The target was a GIY-YIG nuclease family protein from Bacteroidia bacterium.

Target sequence: MGWLYILYSKKADRFYIGSTAYPVEQRLRKHLTNHRGYTSRFKDWVIAYKELYGTYNEARKREMELKRSKDR

Starting antibody Fv, with heavy and light chains each numbered sequentially: VH: QVQLQESGPGLVAPSQSLSITCTVSGFSLTDYTVNWVRQPPGKGLEWLGMIYRDGDTDYNSALKSRLSISKDNSKSQVFLKMNSLHTDDTARYYCARSRREIMHYWGQGTTLTVSS VL: DIVLTQSPASLSASVGETVTITCRASGNLAIFLAWYQQKQGKSPQLLVYYISNLADGVPSRFSGSGSGTQYSLKINSLQPEDFGSYYCQHTLSDPYTFGGGTKLEIK

Predicted complex (target, then binder):
């Protein structure tokens, strides 16, 4: 089982896309307490969208497809 | 009352640079994202890029090498700059305010013609 | 890049008819699909955001629906002020592509 999720920060007016093998709410707690990485700049992230996949690798593949355009 | 107004040179020669200004009122640029969208005559809409509340930017990757978006929060102005113009850049250029990537308020647009 | 294909490209209908415009995406858009209306000579105006939410002031005769790669805008009881062009847009990944548009003309 795996989840694709999208977080939103009102303070940043930005979305963040991720994937996890765990419940998205549990993963969100890690984003809110993380001292490093993109999401550490803001503490008001909320879940805007989540979608269940049969495996984590499927969710991860979807995440990577969506992030490709951000890296150009 | 939220308003956005674009102003630009109207006519520019090929290979030159474009600068268009979006002047906003009724809101602060520190609170909303502003987008640029263009529309060639008789054709559809093309998203160009946006500038976030904190001044960070995202660009249409097909045009990124030629585009620069910046702003002056104190003057309530957002700037679109585009280099190496060619006739395909002829279009009406819009700025639009967004939150959550939803462009709820648009300017009236300004026409750019790229012609020798 | 995600490609949005709108159909039909143009459409003629009479006042009072119900019309449906479709937007097909080359990939799943999650919730990130909006519809804009553009009357001739005017700026685009938001109609629908996140697939099915009506923007403030939009008449209830407009409705959006869809999921995955198939999306629709439905206009019930067409009014004279509804003619113009309609565009879907996704904001899932760069570039935030618009569909090619549907021109709605009144018979």
């Amino acid at each position: 089982m795996g989840w694709l999720y999208i977080l939103y920060s009102k303070k940043a007016d930005r979305f963040y896309i991720g994937s996890t093998a765990y419940p998205v709410e549990q993963r969100l707690r890690k984003h809110l307490t993380n001292h490093r990485g993109y999401t550490s700049r803001f503490k008001d992230w909320v879940i805007a969208y989540k979608e269940l996949y049969g495996t984590y690798n499927e969710a991860r593949k979807r995440e990577m497809e969506l992030k490709r355009s951000k890296d150009r | 009352q939220v308003q956005l107004q674009e102003s630009g040179p109207g006519l520019v020669a090929p290979s030159q640079s474009l600068s268009i200004t979006c002047t906003v009122s009724g809101f602060s640029l520190t609170d909303y994202t502003v987008n640029w969208v263009r529309q060639p005559p008789g054709k559809g809409l093309e998203w160009l890029g946006m500038i976030y509340r904190d001044g960070d930017t995202d660009y249409n990757s097909a045009l990124k090498s030629r585009l620069s978006i910046s702003k002056d929060n104190s003057k309530s102005q957002v700037f679109l700059k585009m280099n190496s113009l060619h006739t395909d850049d002829t279009a009406r250029y819009y700025c639009a305010r967004s939150r959550r990537e939803i462009m709820h308020y648009w300017g009236q647009g300004t026409t750019l013609t790229v012609s020798s | 890049d995600i490609v949005l294909t709108q159909s039909p490209a143009s459409l003629s209908a009479s006042v009072g008819e119900t019309v449906t415009i479709t937007c097909r995406a080359s990939g799943n858009l999650a919730i990130f699909l909006a519809w804009y209306q553009q009357k001739q000579g005017k700026s685009p105006q938001l109609l629908v955001y996140y697939i099915s939410n009506l923007a403030d002031g939009v008449p209830s005769r407009f409705s959006g629906s869809g999921s995955g790669t198939q999306y629709s805008l439905k206009i019930n009881s067409l009014q004279p002020e509804d003619f113009g062009s309609y565009y879907c847009q996704h904001t899932l990944s760069d570039p935030y592509t618009f569909g090619g548009g549907t021109k709605l003309e009144i018979k």

All structures were modelled, and all effects on binding were predicted from those models rather than measured.

## Trial 1: light A30V and D94E

Light A30 in CDR-L1 rested against target Y49, while light D94 in CDR-L3 touched target S69 and hydrogen-bonded to it through the backbone. Light A30V with D94E made predicted binding far weaker, so the starting design remained the parent sequence. The variant could not be placed reliably on the target, leaving no contacts to explain the drop.

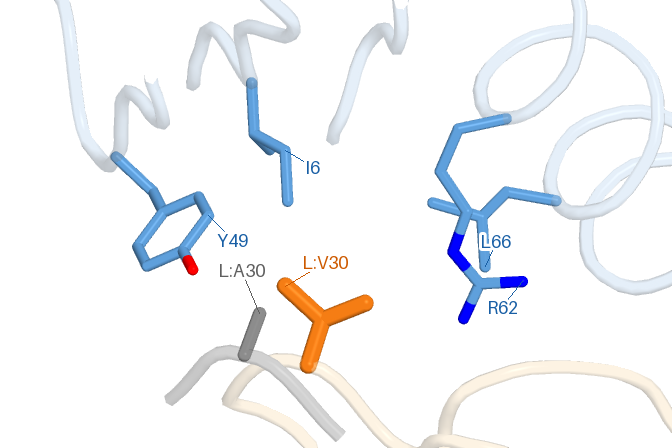
Light A30V is shown with target I6, Y49, R62 and L66, with the old side chain gray, the new one orange and target residues blue. Dashes in these pictures mark polar contacts in a single prediction; the discussion ignores those that don't recur across predictions.

## Trial 2: heavy D58F and light D94E

Heavy D58F replaced a CDR-H2 aspartate that grazed target K70, and light D94E lengthened the residue beside target S69. The computed verdict on the pair was inconsequential, and neither replacement was kept.

The antibody shifted, bringing heavy F58 and Y52 against target R72, while light E94 found no lasting partner. Heavy Y52 left target R14, and hydrogen bonds to target D13 and K10 disappeared. The gains may simply have offset the losses.

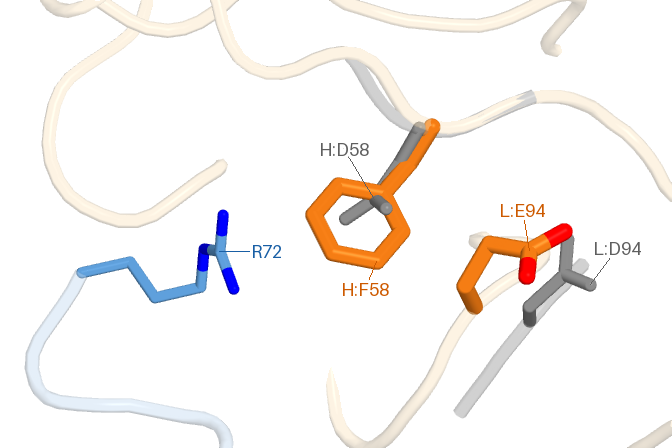
Light D94E and heavy D58F are shown with target R72, with the old binder laid onto the new pose.

## Trial 3: light D94E and Y96W

Both replacements lay in CDR-L3, where light D94 hydrogen-bonded to target S69 and light Y96 to target K70. Upon light D94E and Y96W, the complex was predicted to form less readily, and the parent sequence stood.

Light E94 made no stable contact, and light W96 only brushed target R68. Light N28 engaged target R62 more closely, but this apparently did not compensate for loosening the hold on target S69 and K70 together.

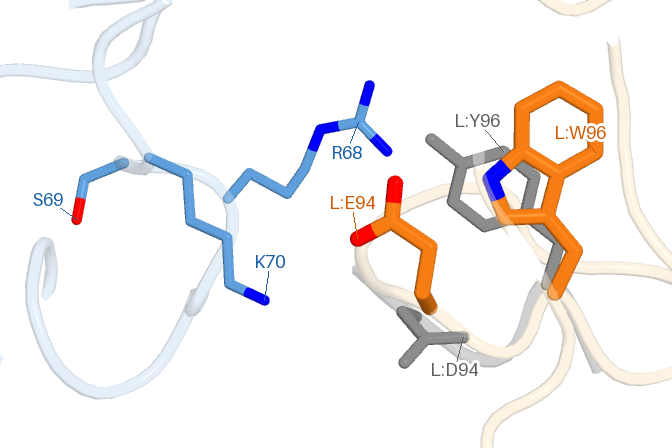
Light D94E and Y96W are shown with target R68, S69 and K70.

## Trial 4: light I31Y and S93G

Light I31Y enlarged a CDR-L1 residue lying against target Y49, and light S93G removed a CDR-L3 side chain at target L66. The calculations indicated that the pair was roughly neutral toward complex formation, and it was set aside.

Light Y31 stayed against target Y49 and added a hydrogen bond to the backbone of target A48. Light G93 made little contact, light L92 moved from target L66 to I6, F15 and I17, and the hydrogen bonds to target S69 and K70 were lost. A gain in one loop may have balanced a rearrangement of the other.

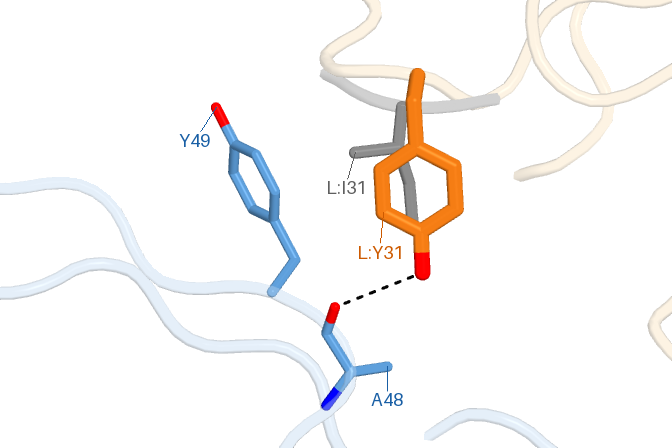
Light I31Y is shown with target A48 and Y49.

## Trial 5: heavy D56S and light L29F

Heavy D56 in CDR-H2 lay against target R14 in a salt bridge, and light L29 in CDR-L1 scarcely reached target R62. Heavy D56S with light L29F made predicted binding essentially no different, leaving the parent sequence unchanged.

In a shifted pose, heavy S56 hydrogen-bonded to target R14 and light F29 leaned on target R62. Heavy D54 lost its bridge to target R14, and light A30 left target Y49. The serine hydroxyl seemed an adequate partner for the arginine, although its effect was not isolated.

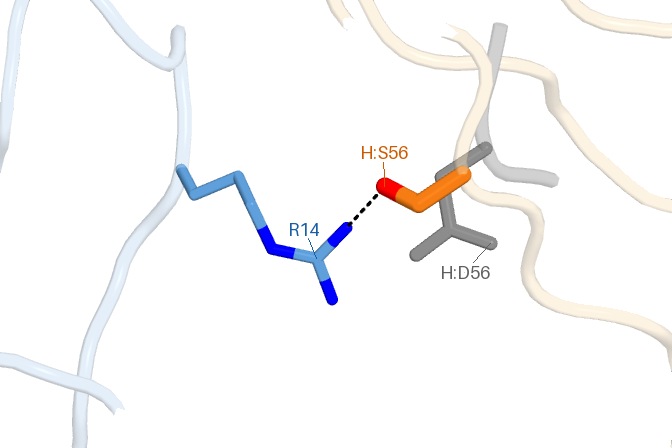
Heavy D56S is shown with target R14.

## Trial 6: heavy D56E and light A30F

Heavy D56E lengthened the acid paired with target R14, and light A30F put a ring where alanine had met target Y49. The variant was judged inconsequential in the model and was not retained.

Light F30 spanned target Y49 and R62, but the pose moved, and heavy E56 paired with target R72 instead. Heavy R99 and R100 came close to the likewise positive target R14, and hydrogen bonds to target D13 and K10 were lost. These costs plausibly cancelled the added packing.

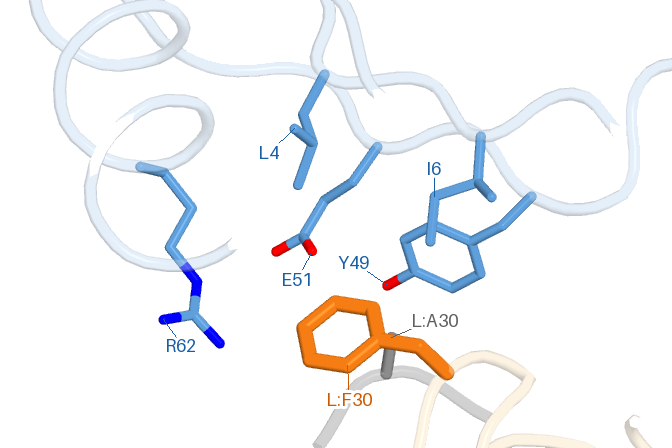
Light A30F is shown with target L4, I6, Y49, E51 and R62.

## Trial 7: heavy D56E and light N28D

Heavy D56E, at the salt bridge to target R14, was combined with light N28D, at a CDR-L1 residue whose backbone hydrogen-bonded to target R62. Upon these replacements, the modelled complex formed less readily, and both were dropped.

Heavy E56 kept the bridge to target R14, while light D28 kept its backbone bond and added packing and a salt bridge with target R62. These seemingly favorable contacts did not explain the decline.

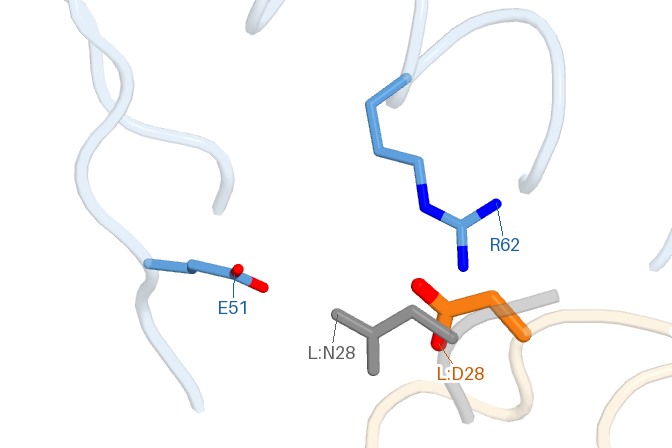
Light N28D is shown with target E51 and R62.

## Trial 8: heavy R53P and light A30E

Heavy R53 in CDR-H2 hydrogen-bonded to the backbone of target K10 and K11 and lay along target K11 and D13. Light A30 touched target Y49. The calculations indicated that heavy R53P with light A30E disfavored complex formation, so the parent sequence was retained.

Heavy P53, unable to donate hydrogen bonds, touched only target D13. Light E30 bonded to target Y49 and R62 but sat near the negative target E51, and CDR-L3 lost its bonds to target S69 and K70. Both the lost hydrogen bonds and charge repulsion could have contributed.

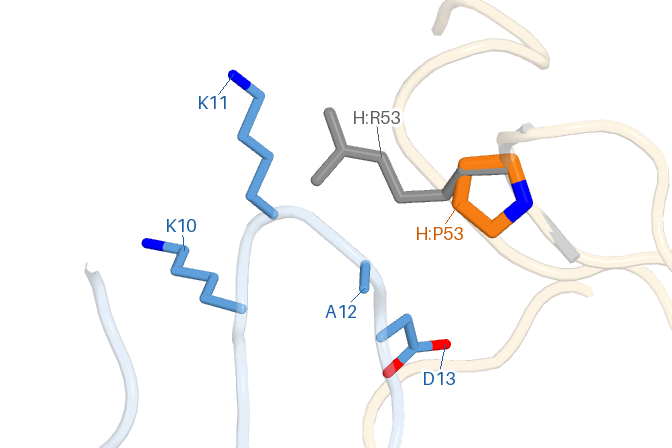
Heavy R53P is shown with target K10, K11, A12 and D13.

## Trial 9: heavy Y52N and light L29R

Heavy Y52N removed a CDR-H2 ring that rested on target R14, and light L29R changed a residue at the fringe of target R62. The predicted verdict was strongly detrimental, and the variant was discarded. No dependable pose emerged, so lost aromatic packing and repulsion between arginines remained only possible explanations.

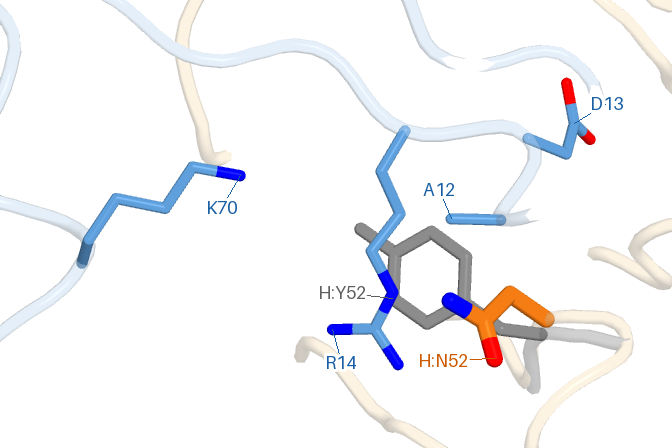
Heavy Y52N is shown with target A12, D13, R14 and K70, with the variant laid onto the earlier design's pose.

## Trial 10: heavy R53N and light A30G

Heavy R53N shortened the side chain that reached the backbone of target K10 and K11, and light A30G removed the methyl group against target Y49. Upon this pair, the complex was expected to form far less readily, and the parent sequence stayed in place.

The model gave no trustworthy arrangement of the complex. Together with trial 8, the result suggested that the arginine's reach and hydrogen bonding mattered, though both trials also altered light A30.

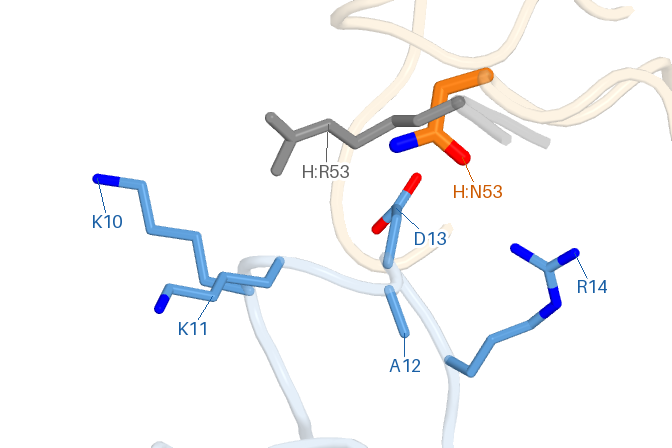
Heavy R53N is shown with target K10, K11, A12, D13 and R14.

## Trial 11: heavy E101Q and light F32L

Heavy E101 in CDR-H3 lay against target F15, and light F32 in CDR-L1 covered target I6 and F15. The calculations indicated that heavy E101Q with light F32L was about neutral toward complex formation, and neither was carried forward.

Heavy Q101 still met target F15, whereas light L32 only skimmed target I6. Either both replacements were tolerated, or removing a charge beside a hydrophobic surface made up for the reduced packing.

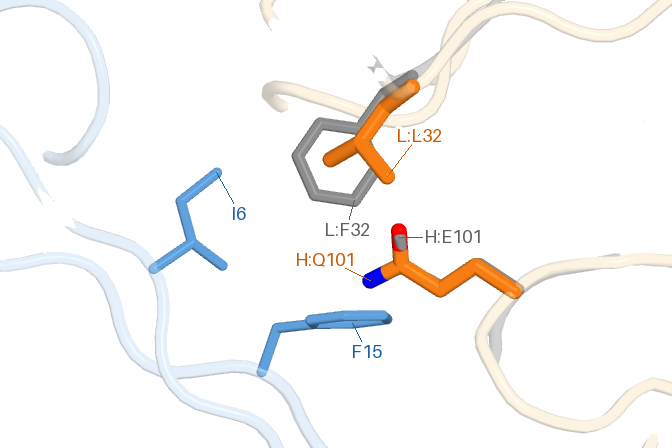
Light F32L and heavy E101Q are shown with target I6 and F15.

## Trial 12: heavy Y52L and light D94E

Heavy Y52L exchanged the ring on target R14 for an aliphatic side chain, and light D94E again altered the neighbor of target S69. Together they left predicted binding much the same, and the parent sequence was kept.

The antibody repositioned, with heavy L52 grazing target R72 and light E94 forming a salt bridge to it. Heavy R99 and R100 gained bonds to target D13, perhaps compensating for hydrogen bonds lost by heavy T33 and R53. Tyrosine thus appeared dispensable at heavy position 52, at least in this pose.

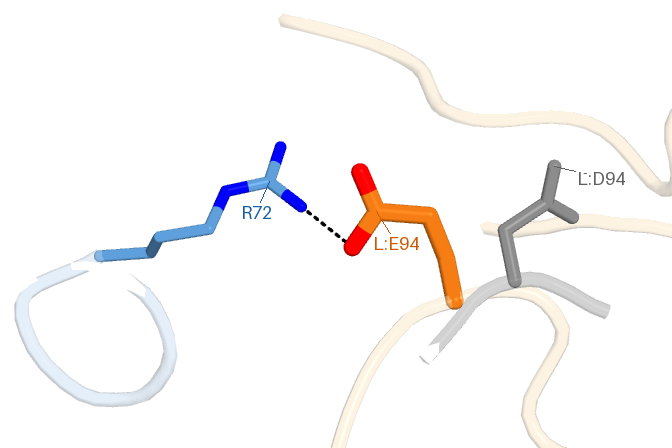
Light D94E is shown with target R72, with the old binder laid onto the new pose.

## Trial 13: heavy E101N and light D94E

Heavy E101N put a shorter, neutral residue at the contact with target F15, alongside light D94E at the contact with target S69. The computed verdict was beneficial, and this variant became the parent sequence.

Heavy N101 stayed against target F15. Light E94 kept the backbone bond to target S69 and formed a salt bridge with target K70, which lost its bond to light Y96. Heavy R100 also left target F15. The new bridge and the removal of charge beside an aromatic ring were both plausible causes. Earlier variants with light D94E had shown neither this bridge nor a gain, so its value probably depended on context.

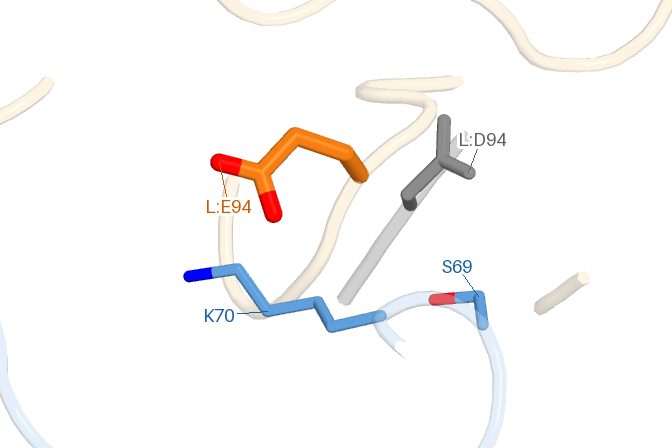
Light D94E is shown with target S69 and K70.

## Trial 14: heavy D56S and light S93V

In the new parent sequence, heavy D56 still formed a salt bridge with target R14, and light S93 only brushed target L66 and S69. Upon heavy D56S and light S93V, the complex was predicted to form more readily, and both joined the parent sequence.

Light V93 nestled against target L66 and K70, and light E94 added packing on that lysine. Heavy S56 hydrogen-bonded to target R14, which again lost its bridge to heavy D54. Since heavy D56S had been part of a neutral pair in trial 5, valine's added nonpolar surface seemed the likelier contributor, but no variant separated the two.

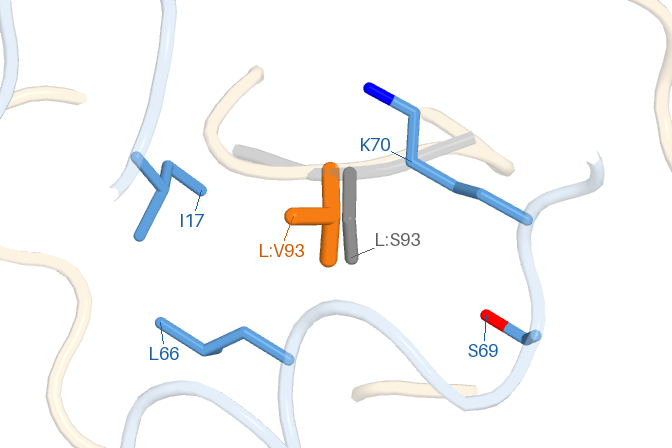
Light S93V is shown with target I17, L66, S69 and K70.

## Trial 15: light A30V and I31F

Light A30V and I31F enlarged adjacent CDR-L1 residues that both touched target Y49. The calculations indicated that the pair favored complex formation, and both were kept.

Light V30 reached target I6, Y49 and L66, while light F31 lay against target Y49. Light D1 and I2 in the framework engaged target S69, and heavy R100 regained target F15. Light V93 gave up target L66, and light N28 lost its bond to target R62. Fuller coverage of the hydrophobic patch probably outweighed the losses. Light A30V and D94E, so unfavorable in trial 1, now coexisted, suggesting that the surrounding replacements mattered.

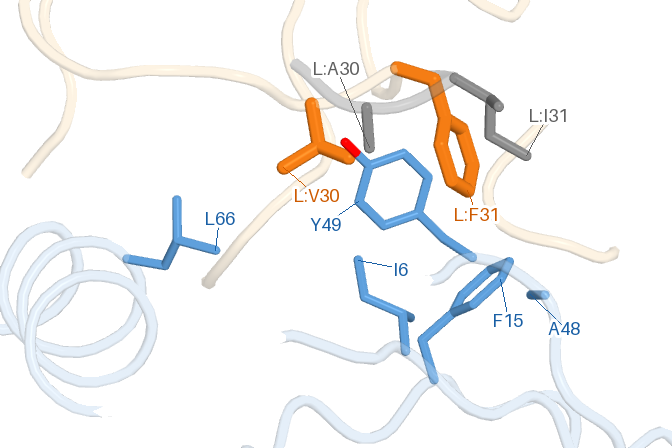
Light A30V and I31F are shown with target I6, F15, A48, Y49 and L66.

## The resulting design and the target's preferences

The best design carried heavy D56S and E101N with light A30V, I31F, S93V and D94E. Its interface was modelled with confidence, and its predicted binding was far better than that of the starting antibody.

Final sequence: VH: QVQLQESGPGLVAPSQSLSITCTVSGFSLTDYTVNWVRQPPGKGLEWLGMIYRDGSTDYNSALKSRLSISKDNSKSQVFLKMNSLHTDDTARYYCARSRRNIMHYWGQGTTLTVSS VL: DIVLTQSPASLSASVGETVTITCRASGNLVFFLAWYQQKQGKSPQLLVYYISNLADGVPSRFSGSGSGTQYSLKINSLQPEDFGSYYCQHTLVEPYTFGGGTKLEIK

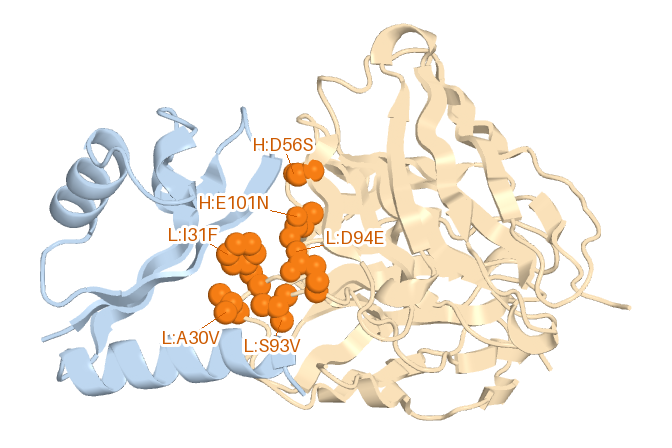
The whole final complex is shown with the target pale blue, the binder pale orange and the side chains that differ from the start as orange spheres.

On the heavy chain, the predictions favored polar partners for the target stretch from K10 to R14. Heavy R53 bonded to its backbone, heavy T33 and the backbone of heavy R100 bonded to target D13, and heavy Y52 and S56 gave target R14 a ring and a hydroxyl. Nearby, the acidic heavy D54 paired with target R41.

Over target I6, F15, Y49 and L66, the predictions favored mostly uncharged packing: valine at light 30, aromatic rings at light 31 and 32, and a small amide at heavy 101, although leucine at light 32 was tolerated. Target S69 and K70 were best served by valine at light 93 and a glutamate at light 94 that could reach the lysine.

The predictions argued against pairs that replaced heavy R53 and light A30 together, or that included heavy Y52N with light L29R, light Y96W with D94E, or heavy D56E with light N28D. An extra salt bridge did not ensure a predicted gain, nor did moving CDR-H2 toward target R72. Because every replacement was tested with a partner, these preferences applied most securely to the combinations tried.